The target is ribonuclease P protein component 1 from Methanocorpusculaceae.

Target sequence: MITPQNILRHELIGLLVSVESSPNRYEEGISGVIVDETRNTLRIHTGNGIKCLEKQCKLLRVTLPDSVQVIIDGNALSVSPTRRVSMRVSPYRKV

Starting minibinder sequence: GKKRYKIKTNGNPKVIAKALDKLSPVFEDDGDVVTFTVDEKDLKYSLENLKNIDVEYEIEELQ

Predicted complex (target, then binder):
């Protein structure tokens, strides 16, 4: 269902993610399963508990269910009005 | 018109993403090559920036 072509319009909860690049070098390599998402943040369940990460200014490596890996600019998940509108009207969203 | 292009390149995903940060494309990374798609209007910008970081690339026009 989720693909590299639709990931920006898809719910991310349940996917494995890691921080590929961040202005805060201590965030790089943080990885885990996404357990919550807001417009501007992700909460991920790591080996050290739940971390809350801002989406902006990061590269995120996401592993899809078919094991394909994609790299996404976190700004595209939070500052794209078209994609944000599509995510808000998804059948999985409650506003 | 509305042509789109698939680009495959052998560079480091972090370096490619920074070079193309105005477009913020979604990169597929299979461990050897990084793949992404751009619209025709963005092709020149994409290739110029890939040449600046000295990576090899292949281009396929999508139907």
């Amino acid at each position: 269902m989720i693909t590299p072509q639709n990931i920006l319009r898809h719910e991310l909860i349940g996917l494995l993610v890691s921080v590929e690049s961040s202005p805060n070098r201590y965030e790089e390599g943080i990885s885990g399963v996404i357990v919550d998402e807001t417009r501007n943040t992700l909460r991920i369940h790591t080996g050290n508990g739940i971390k809350c990460l801002e989406k902006q200014c990061k590269l995120l490596r996401v592993t899809l269910p078919d094991s394909v890996q994609v790299i996404i600019d976190g700004n595209a998940l939070s500052v794209s009005p078209t994609r944000r509108v599509s995510m808000r009207v998804s059948p999985y969203r409650k506003v | 018109g509305k042509k789109r292009y698939k680009i495959k390149t052998n560079g480091n995903p972090k370096v490619i993403a920074k070079a193309l940060d105005k477009l913020s494309p979604v990169f597929e990374d299979d461990g050897d090559v990084v793949t992404f798609t751009v619209d025709e209007k963005d092709l020149k910008y994409s290739l110029e920036n890939l040449k600046n970081i000295d990576v090899e690339y292949e281009i396929e026009e999508l139907q």

All structures and binding outcomes here are predictions from modeled complexes, not measurements.

Problem 1. For predicted binding to the target, is the binder with E28->W and D29->R an upgrade or a downgrade from the starting design?

Solution. A large downgrade, so the start remains the running best. On the binder's second strand, E28 rests against target V68, while D29 forms a salt bridge with target R61 and a backbone hydrogen bond with target Q69. The variant cannot be placed reliably on the target. Arginine facing arginine is a plausible cause, but the bulky tryptophan may also contribute.

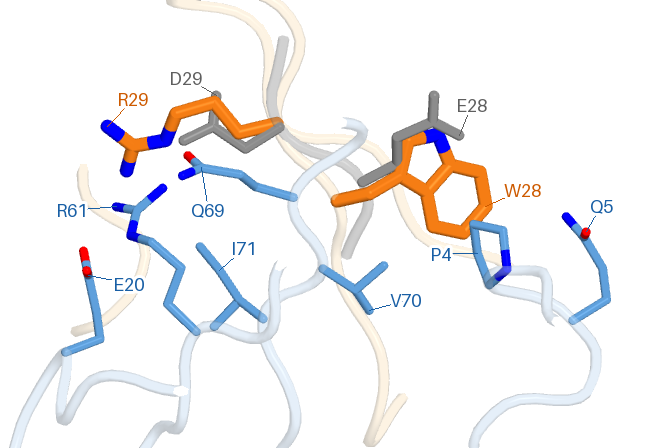
E28->W and D29->R are shown with target P4, R61 and Q69, with old side chains gray, new ones orange and target residues blue. In every panel, a dashed line is a polar contact in that particular model; the text follows the consensus of the predictions, so the two can differ.

Problem 2. How would you classify the effect of S24->K on predicted affinity: enhancing, neutral, or detrimental?

Solution. Strongly detrimental, and the edit is dropped. Binder S24 sits in a loop and hydrogen-bonds to target D73. Lysine might seem a natural partner for aspartate, yet no dependable complex emerges. Its long side chain may not fit where serine does.

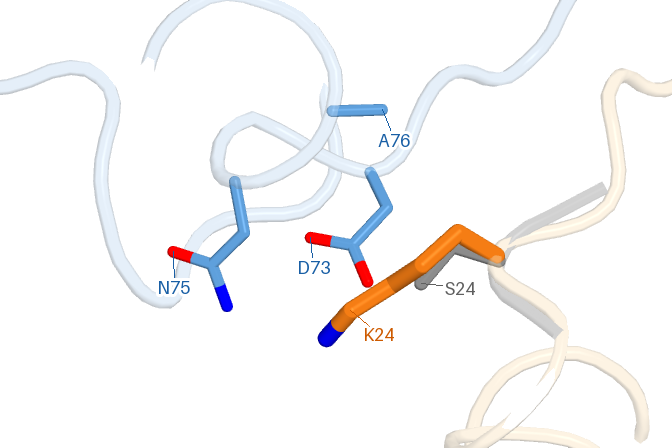
S24->K is overlaid on the earlier design's pose beside target D73, N75 and A76.

Problem 3. Can you tell whether the D21->R variant gains or loses predicted affinity for the target?

Solution. It gains a great deal and becomes the running best. D21, in the binder's first helix, has no lasting target contact. R21 forms a salt bridge with target D73, lies against target L59 and hydrogen-bonds to the backbone of target K58. The binder also shifts, and its F27 stops packing against target I71. The benefit could come from the new contacts or from removing a negative charge near target D73.

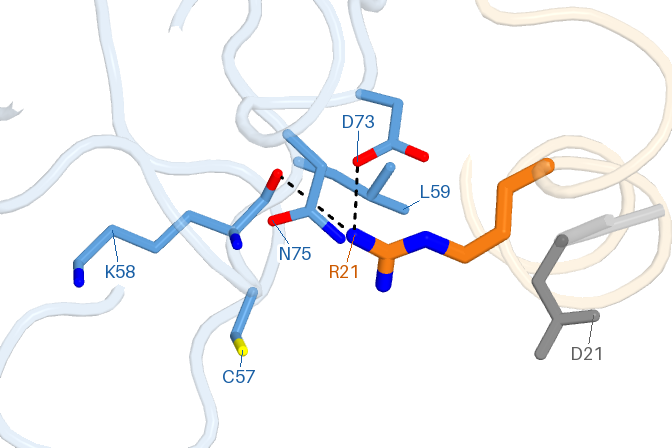
D21->R is shown with target K58, L59 and D73.

Problem 4. Do R21->V and L23->E together leave predicted binding unchanged?

Solution. No, predicted binding rises sharply, and both helix edits enter the running best. Binder V21 still touches target D73 but gives up arginine's salt bridge, its hydrogen bond and its contact with target L59. Binder position 23 makes no consistent target contact as either leucine or glutamate. The contacts do not explain the gain, and this trial alone cannot assign it to either edit.

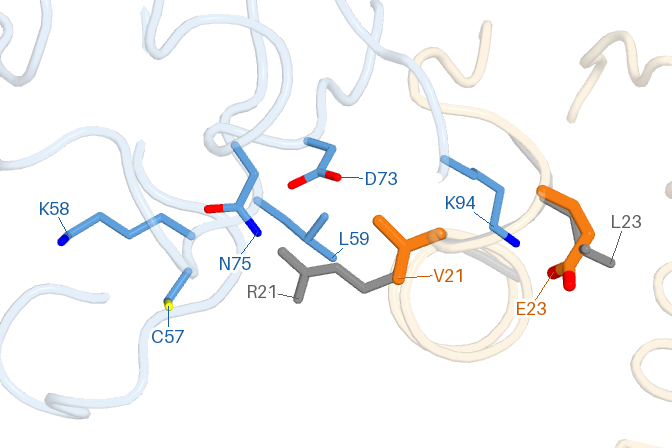
R21->V and L23->E are shown with target L59, D73 and K94.

Problem 5. Is the variant with V21->R and E28->L an upgrade or a downgrade in modeled binding?

Solution. Neither; it is a sideways move, and the running best keeps V21 and E28. Arginine restores the contacts with target K58, L59 and D73. Leucine leans on target P4 and V68 just as glutamate does, suggesting that this contact relies on the side chain's carbon atoms more than its charge. Binder R4 also comes close to the similarly charged target R93. Opposing effects could be canceling out.

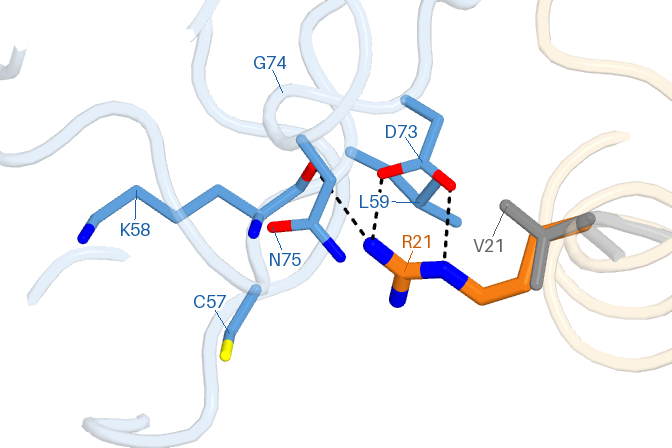
V21->R is shown with target K58, L59 and D73.

Problem 6. Is the computed effect of F27->W on affinity enhancing, neutral, or detrimental?

Solution. Highly detrimental, so F27 stays. This residue of the binder's second strand shares a backbone hydrogen bond with target I71. Tryptophan could make the same bond in principle, but the variant has no convincing bound arrangement. The larger ring may keep the two strands from lining up.

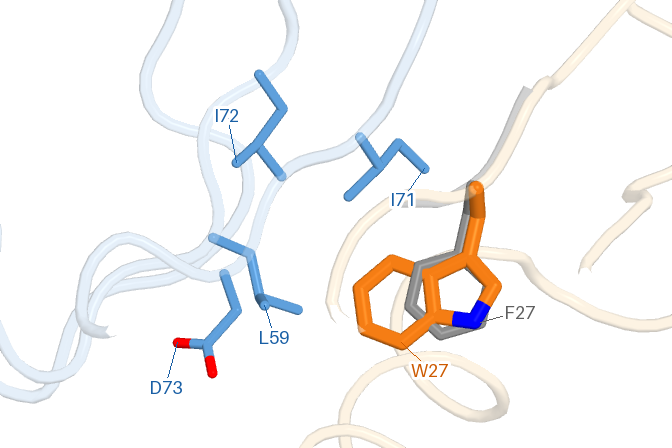
F27->W is shown with target L59, I71, I72 and D73.

Problem 7. With V21->R alone, does the binder gain or lose predicted affinity?

Solution. Neither; predicted affinity is about the same, and V21 is retained. Arginine adds a salt bridge to target D73 and packing against target L59 without a net benefit. Since valine does as well, the gain in trial 3 may owe most to removing aspartate. This variant also differs from the trial 3 design only by L23->E, which points to that edit as the source of the gain in trial 4. Comparison with trial 5 suggests that E28->L is roughly neutral.

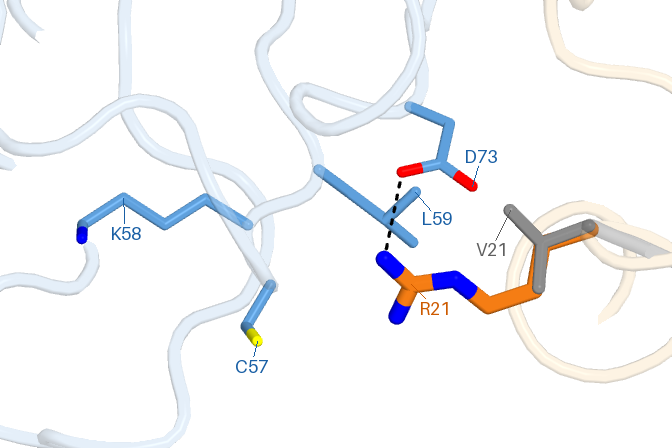
V21->R is shown with target C57, K58, L59 and D73.

Problem 8. Does combining K22->Y with P25->E leave modeled binding unchanged?

Solution. No, modeled binding falls steeply, and neither edit is kept. In the binder's loop, P25 nestles against target L8 and makes a backbone hydrogen bond with target D73. E25 holds neither contact, and the binder changes position. Its helix residue 22 has no stable target contact before or after. Losing proline's nonpolar ring and rigidity is the likelier cause, though the edits are not separated here.

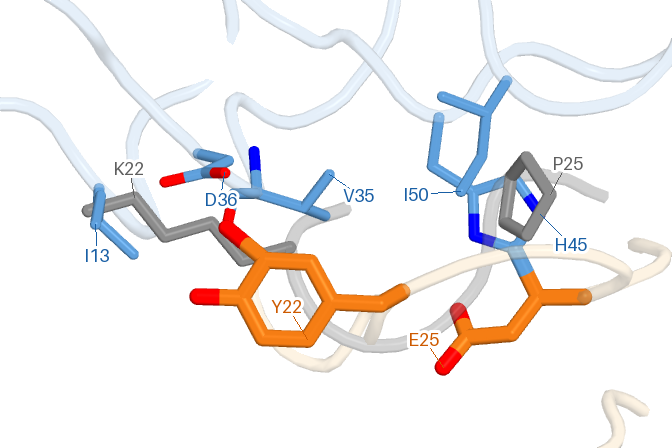
P25->E and K22->Y are shown with target I13, V35, D36 and H45, with the old binder superimposed on the new pose.

Problem 9. For predicted binding, is the E23->Y variant an upgrade or a downgrade?

Solution. A major downgrade, so E23 remains. This binder helix residue has no persistent partner on the target, yet with tyrosine the binder's placement becomes uncertain. Direct contacts offer no explanation. Glutamate fares better than both leucine and tyrosine, perhaps because this position favors a negative charge over a more hydrophobic side chain.

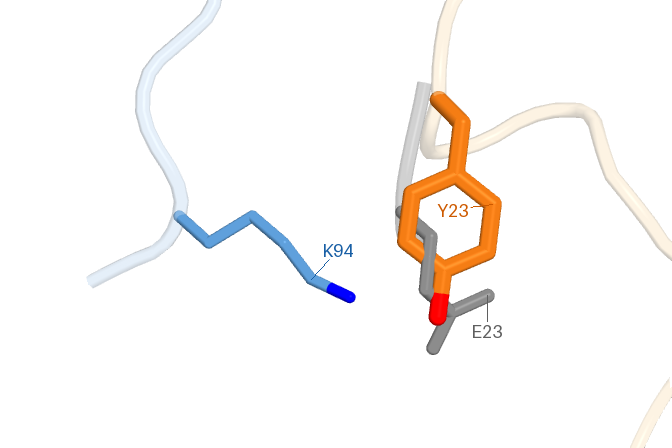
E23->Y is overlaid on the earlier design's pose with target K94.

Problem 10. How would you classify P25->D for modeled affinity: enhancing, neutral, or detrimental?

Solution. Severely detrimental, and proline is retained. Binder P25 engages target L8 and the backbone of target D73, whereas the aspartate variant yields no trustworthy complex. A carboxylate is a poor partner for leucine, and a more flexible loop may hold the backbone hydrogen bond less readily.

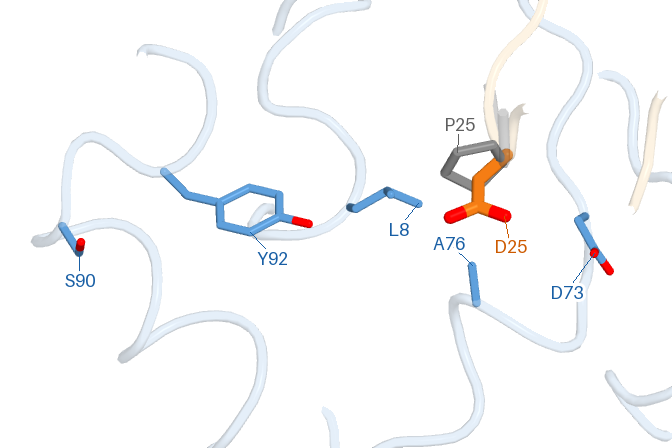
P25->D is shown with target L8, D73 and A76.

Problem 11. Can you tell whether the variant with A17->Q and E28->M gains or loses computed affinity?

Solution. It loses heavily, and the running best stands. Binder A17 packs from the helix against target I71, and binder E28 meets target P4 and V68. The variant's own contacts cannot be assigned with confidence. Because position 28 tolerates leucine, crowding by glutamine at 17 seems the more likely problem, but either edit could be responsible.

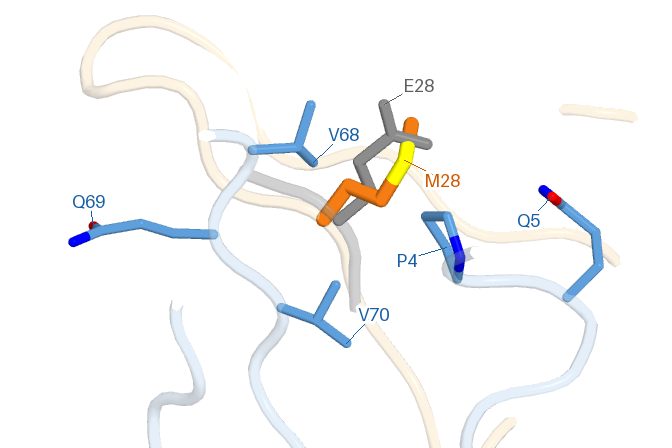
E28->M is shown with target P4, Q5 and V68.

Problem 12. Is predicted binding unchanged by F27->M together with D29->L?

Solution. No, it goes far down, and both strand edits are discarded. The backbone hydrogen bonds to target I71 and Q69 survive, and binder L29 adds packing against target Q69, V70 and I71. Binder P25 also reaches target A76, and binder V26 reaches target P4. However, the salt bridge to target R61 disappears. That charge pair may matter more than the added packing, although losing the aromatic ring at 27 could also be costly.

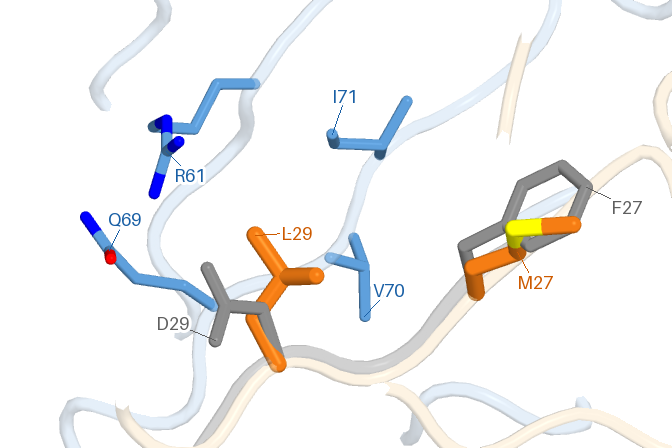
D29->L and F27->M are shown with target R61, Q69, V70 and I71.

Problem 13. Is A17->L an upgrade or a downgrade for expected binding?

Solution. A steep downgrade, so alanine stays. Binder A17 sets its lone methyl group against target I71. Leucine is chemically suited to that nonpolar neighbor, but the variant finds no well-defined position on the target. There is probably too little room between helix and target for a larger side chain.

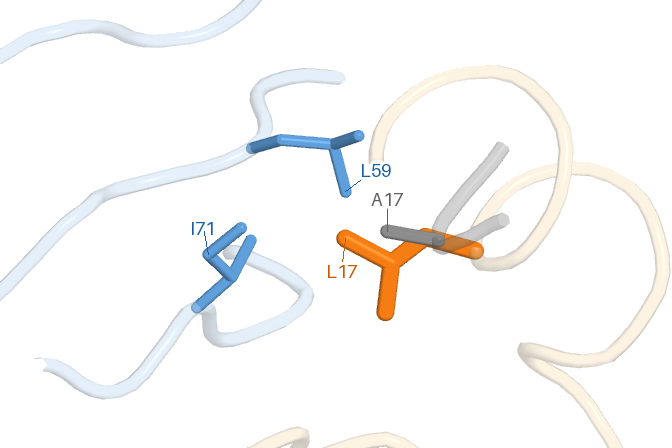
A17->L is shown with target L59 and I71.

Problem 14. Would you call the effect of K18->P on predicted affinity enhancing, neutral, or detrimental?

Solution. Very detrimental, and K18 is kept. This binder lysine only grazes target S21 and L59. Proline packs against target L59 and binder P13 gains contact with target I71, while binder K14 loses its packing against target S21. Proline lacks the backbone hydrogen used in helical bonding, so strain in the first helix may outweigh the new contacts.

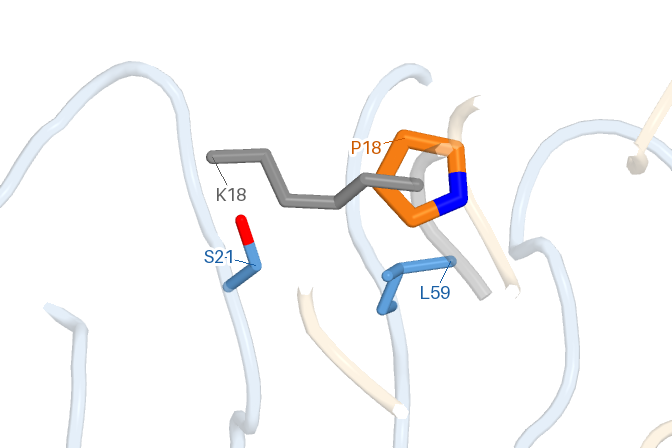
K18->P is shown with target S21 and L59.

Problem 15. Does the variant with K22->Y and P25->D gain or lose modeled affinity?

Solution. It loses a great deal, and neither edit carries forward. The binder moves, its residue 22 still lacks a regular target partner, and D25 keeps neither of proline's contacts with target L8 and D73. P25->D is damaging by itself in trial 10, so it could account for this result. The effect of K22->Y alone is unknown.

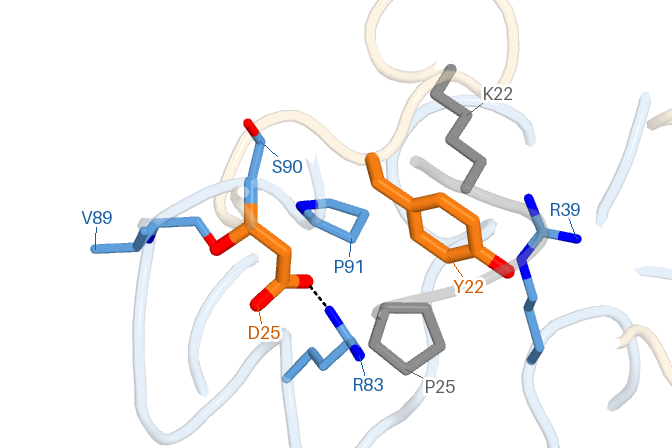
P25->D and K22->Y are shown with target R39, R83 and V89, with the old binder superimposed on the new pose.

Problem 16. Do A17->F and P25->D leave computed binding unchanged?

Solution. No, computed binding drops sharply, and the running best holds. The edits replace the binder's small contact with target I71 and the proline that meets target L8 and D73, and no reliable complex results. P25->D could suffice. Phenylalanine may add crowding, but its share cannot be isolated.

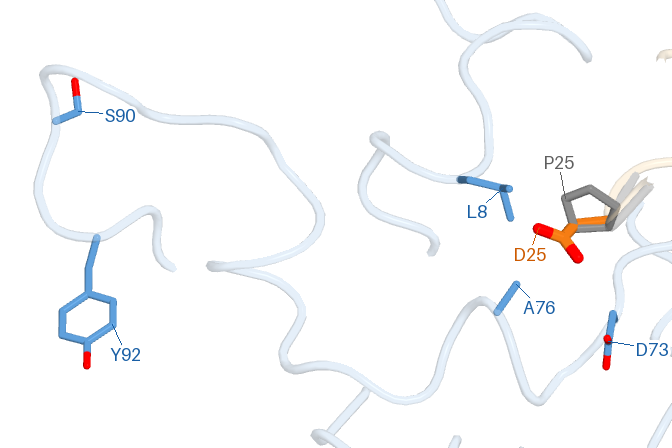
P25->D is shown with target L8, D73, A76 and Y92.

Problem 17. For modeled binding, is the variant with E23->Q and E28->D an upgrade or a downgrade?

Solution. A large downgrade, so the binder keeps both glutamates. The edits look conservative, yet they leave the bound arrangement unresolved. Glutamine removes the charge at 23, a position with no consistent target contact. Aspartate shortens the side chain at 28 and may reach target P4 and V68 less well. Either change, or both, could matter.

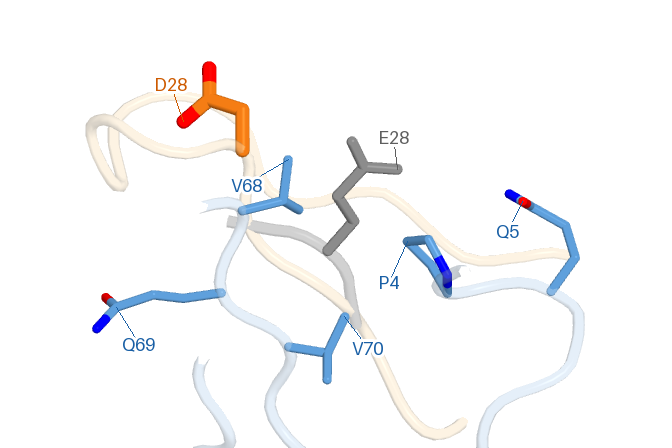
E28->D is overlaid on the earlier design's pose beside target P4, Q5 and V68.

Problem 18. Is V26->D enhancing, neutral, or detrimental to predicted affinity?

Solution. Strongly detrimental, and valine stays. On the binder's second strand, V26 fits against a hydrophobic patch formed by target I7, L8 and V70. With aspartate, the binder has no credible placement. Burying a charge among these side chains probably costs its interactions with water while offering little in return.

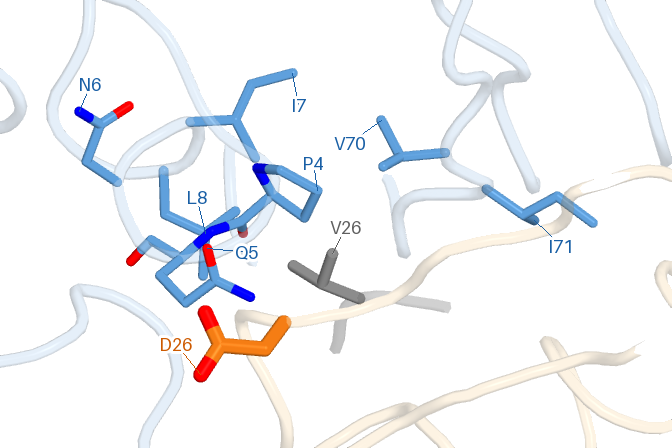
V26->D is overlaid on the earlier design's pose beside target I7, L8 and V70.

Problem 19. Can you tell whether the K18->Y variant gains or loses expected affinity?

Solution. It loses by a wide margin, and the edit is set aside. Binder K18 only brushes target S21 and L59, yet tyrosine leaves the complex poorly determined. Such light contacts do not explain the loss. Since proline also fares badly, lysine's charge, flexibility or compatibility with a helix may be what counts.

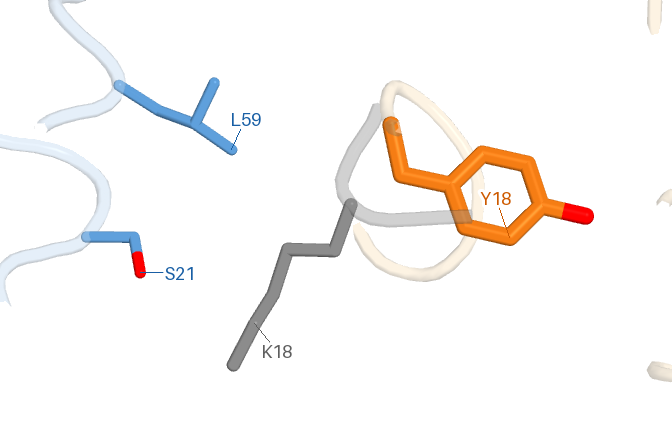
K18->Y is overlaid on the earlier design's pose beside target S21 and L59.

The best design overall comes from trial 4. It differs from the start by D21->V and L23->E, is predicted to bind far better, and has a confidently modeled interface.

Final sequence: GKKRYKIKTNGNPKVIAKALVKESPVFEDDGDVVTFTVDEKDLKYSLENLKNIDVEYEIEELQ

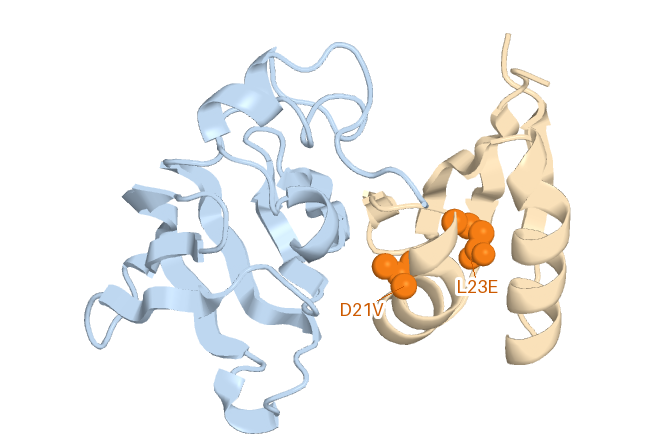
The whole final complex is shown with the target pale blue, the binder pale orange and the side chains that differ from the start as orange spheres.

The predictions favor a binder whose loop and second strand run along the target's backbone, with binder positions 25, 27 and 29 hydrogen-bonding to target D73, I71 and Q69, respectively. They favor proline at 25 against target L8, nonpolar valine at 26 against target I7, L8 and V70, and phenylalanine over tryptophan at 27. Binder position 28 accepts glutamate or leucine against target P4 and V68. Aspartate at 29 appears useful opposite target R61, though it is never changed alone.

On the binder's helix, the favored residues are a small alanine at 17 against target I71, lysine at 18, valine or arginine at 21 beside target D73, and glutamate at 23, whose advantage the contacts leave unexplained. Binder K14, never edited, contacts target E20 and S21 and forms a salt bridge with target E28.

The predictions argue against acidic side chains at binder positions 21, 25 and 26, extra bulk at 17 and 27, lysine at 24, proline or tyrosine at 18, and leucine or tyrosine at 23.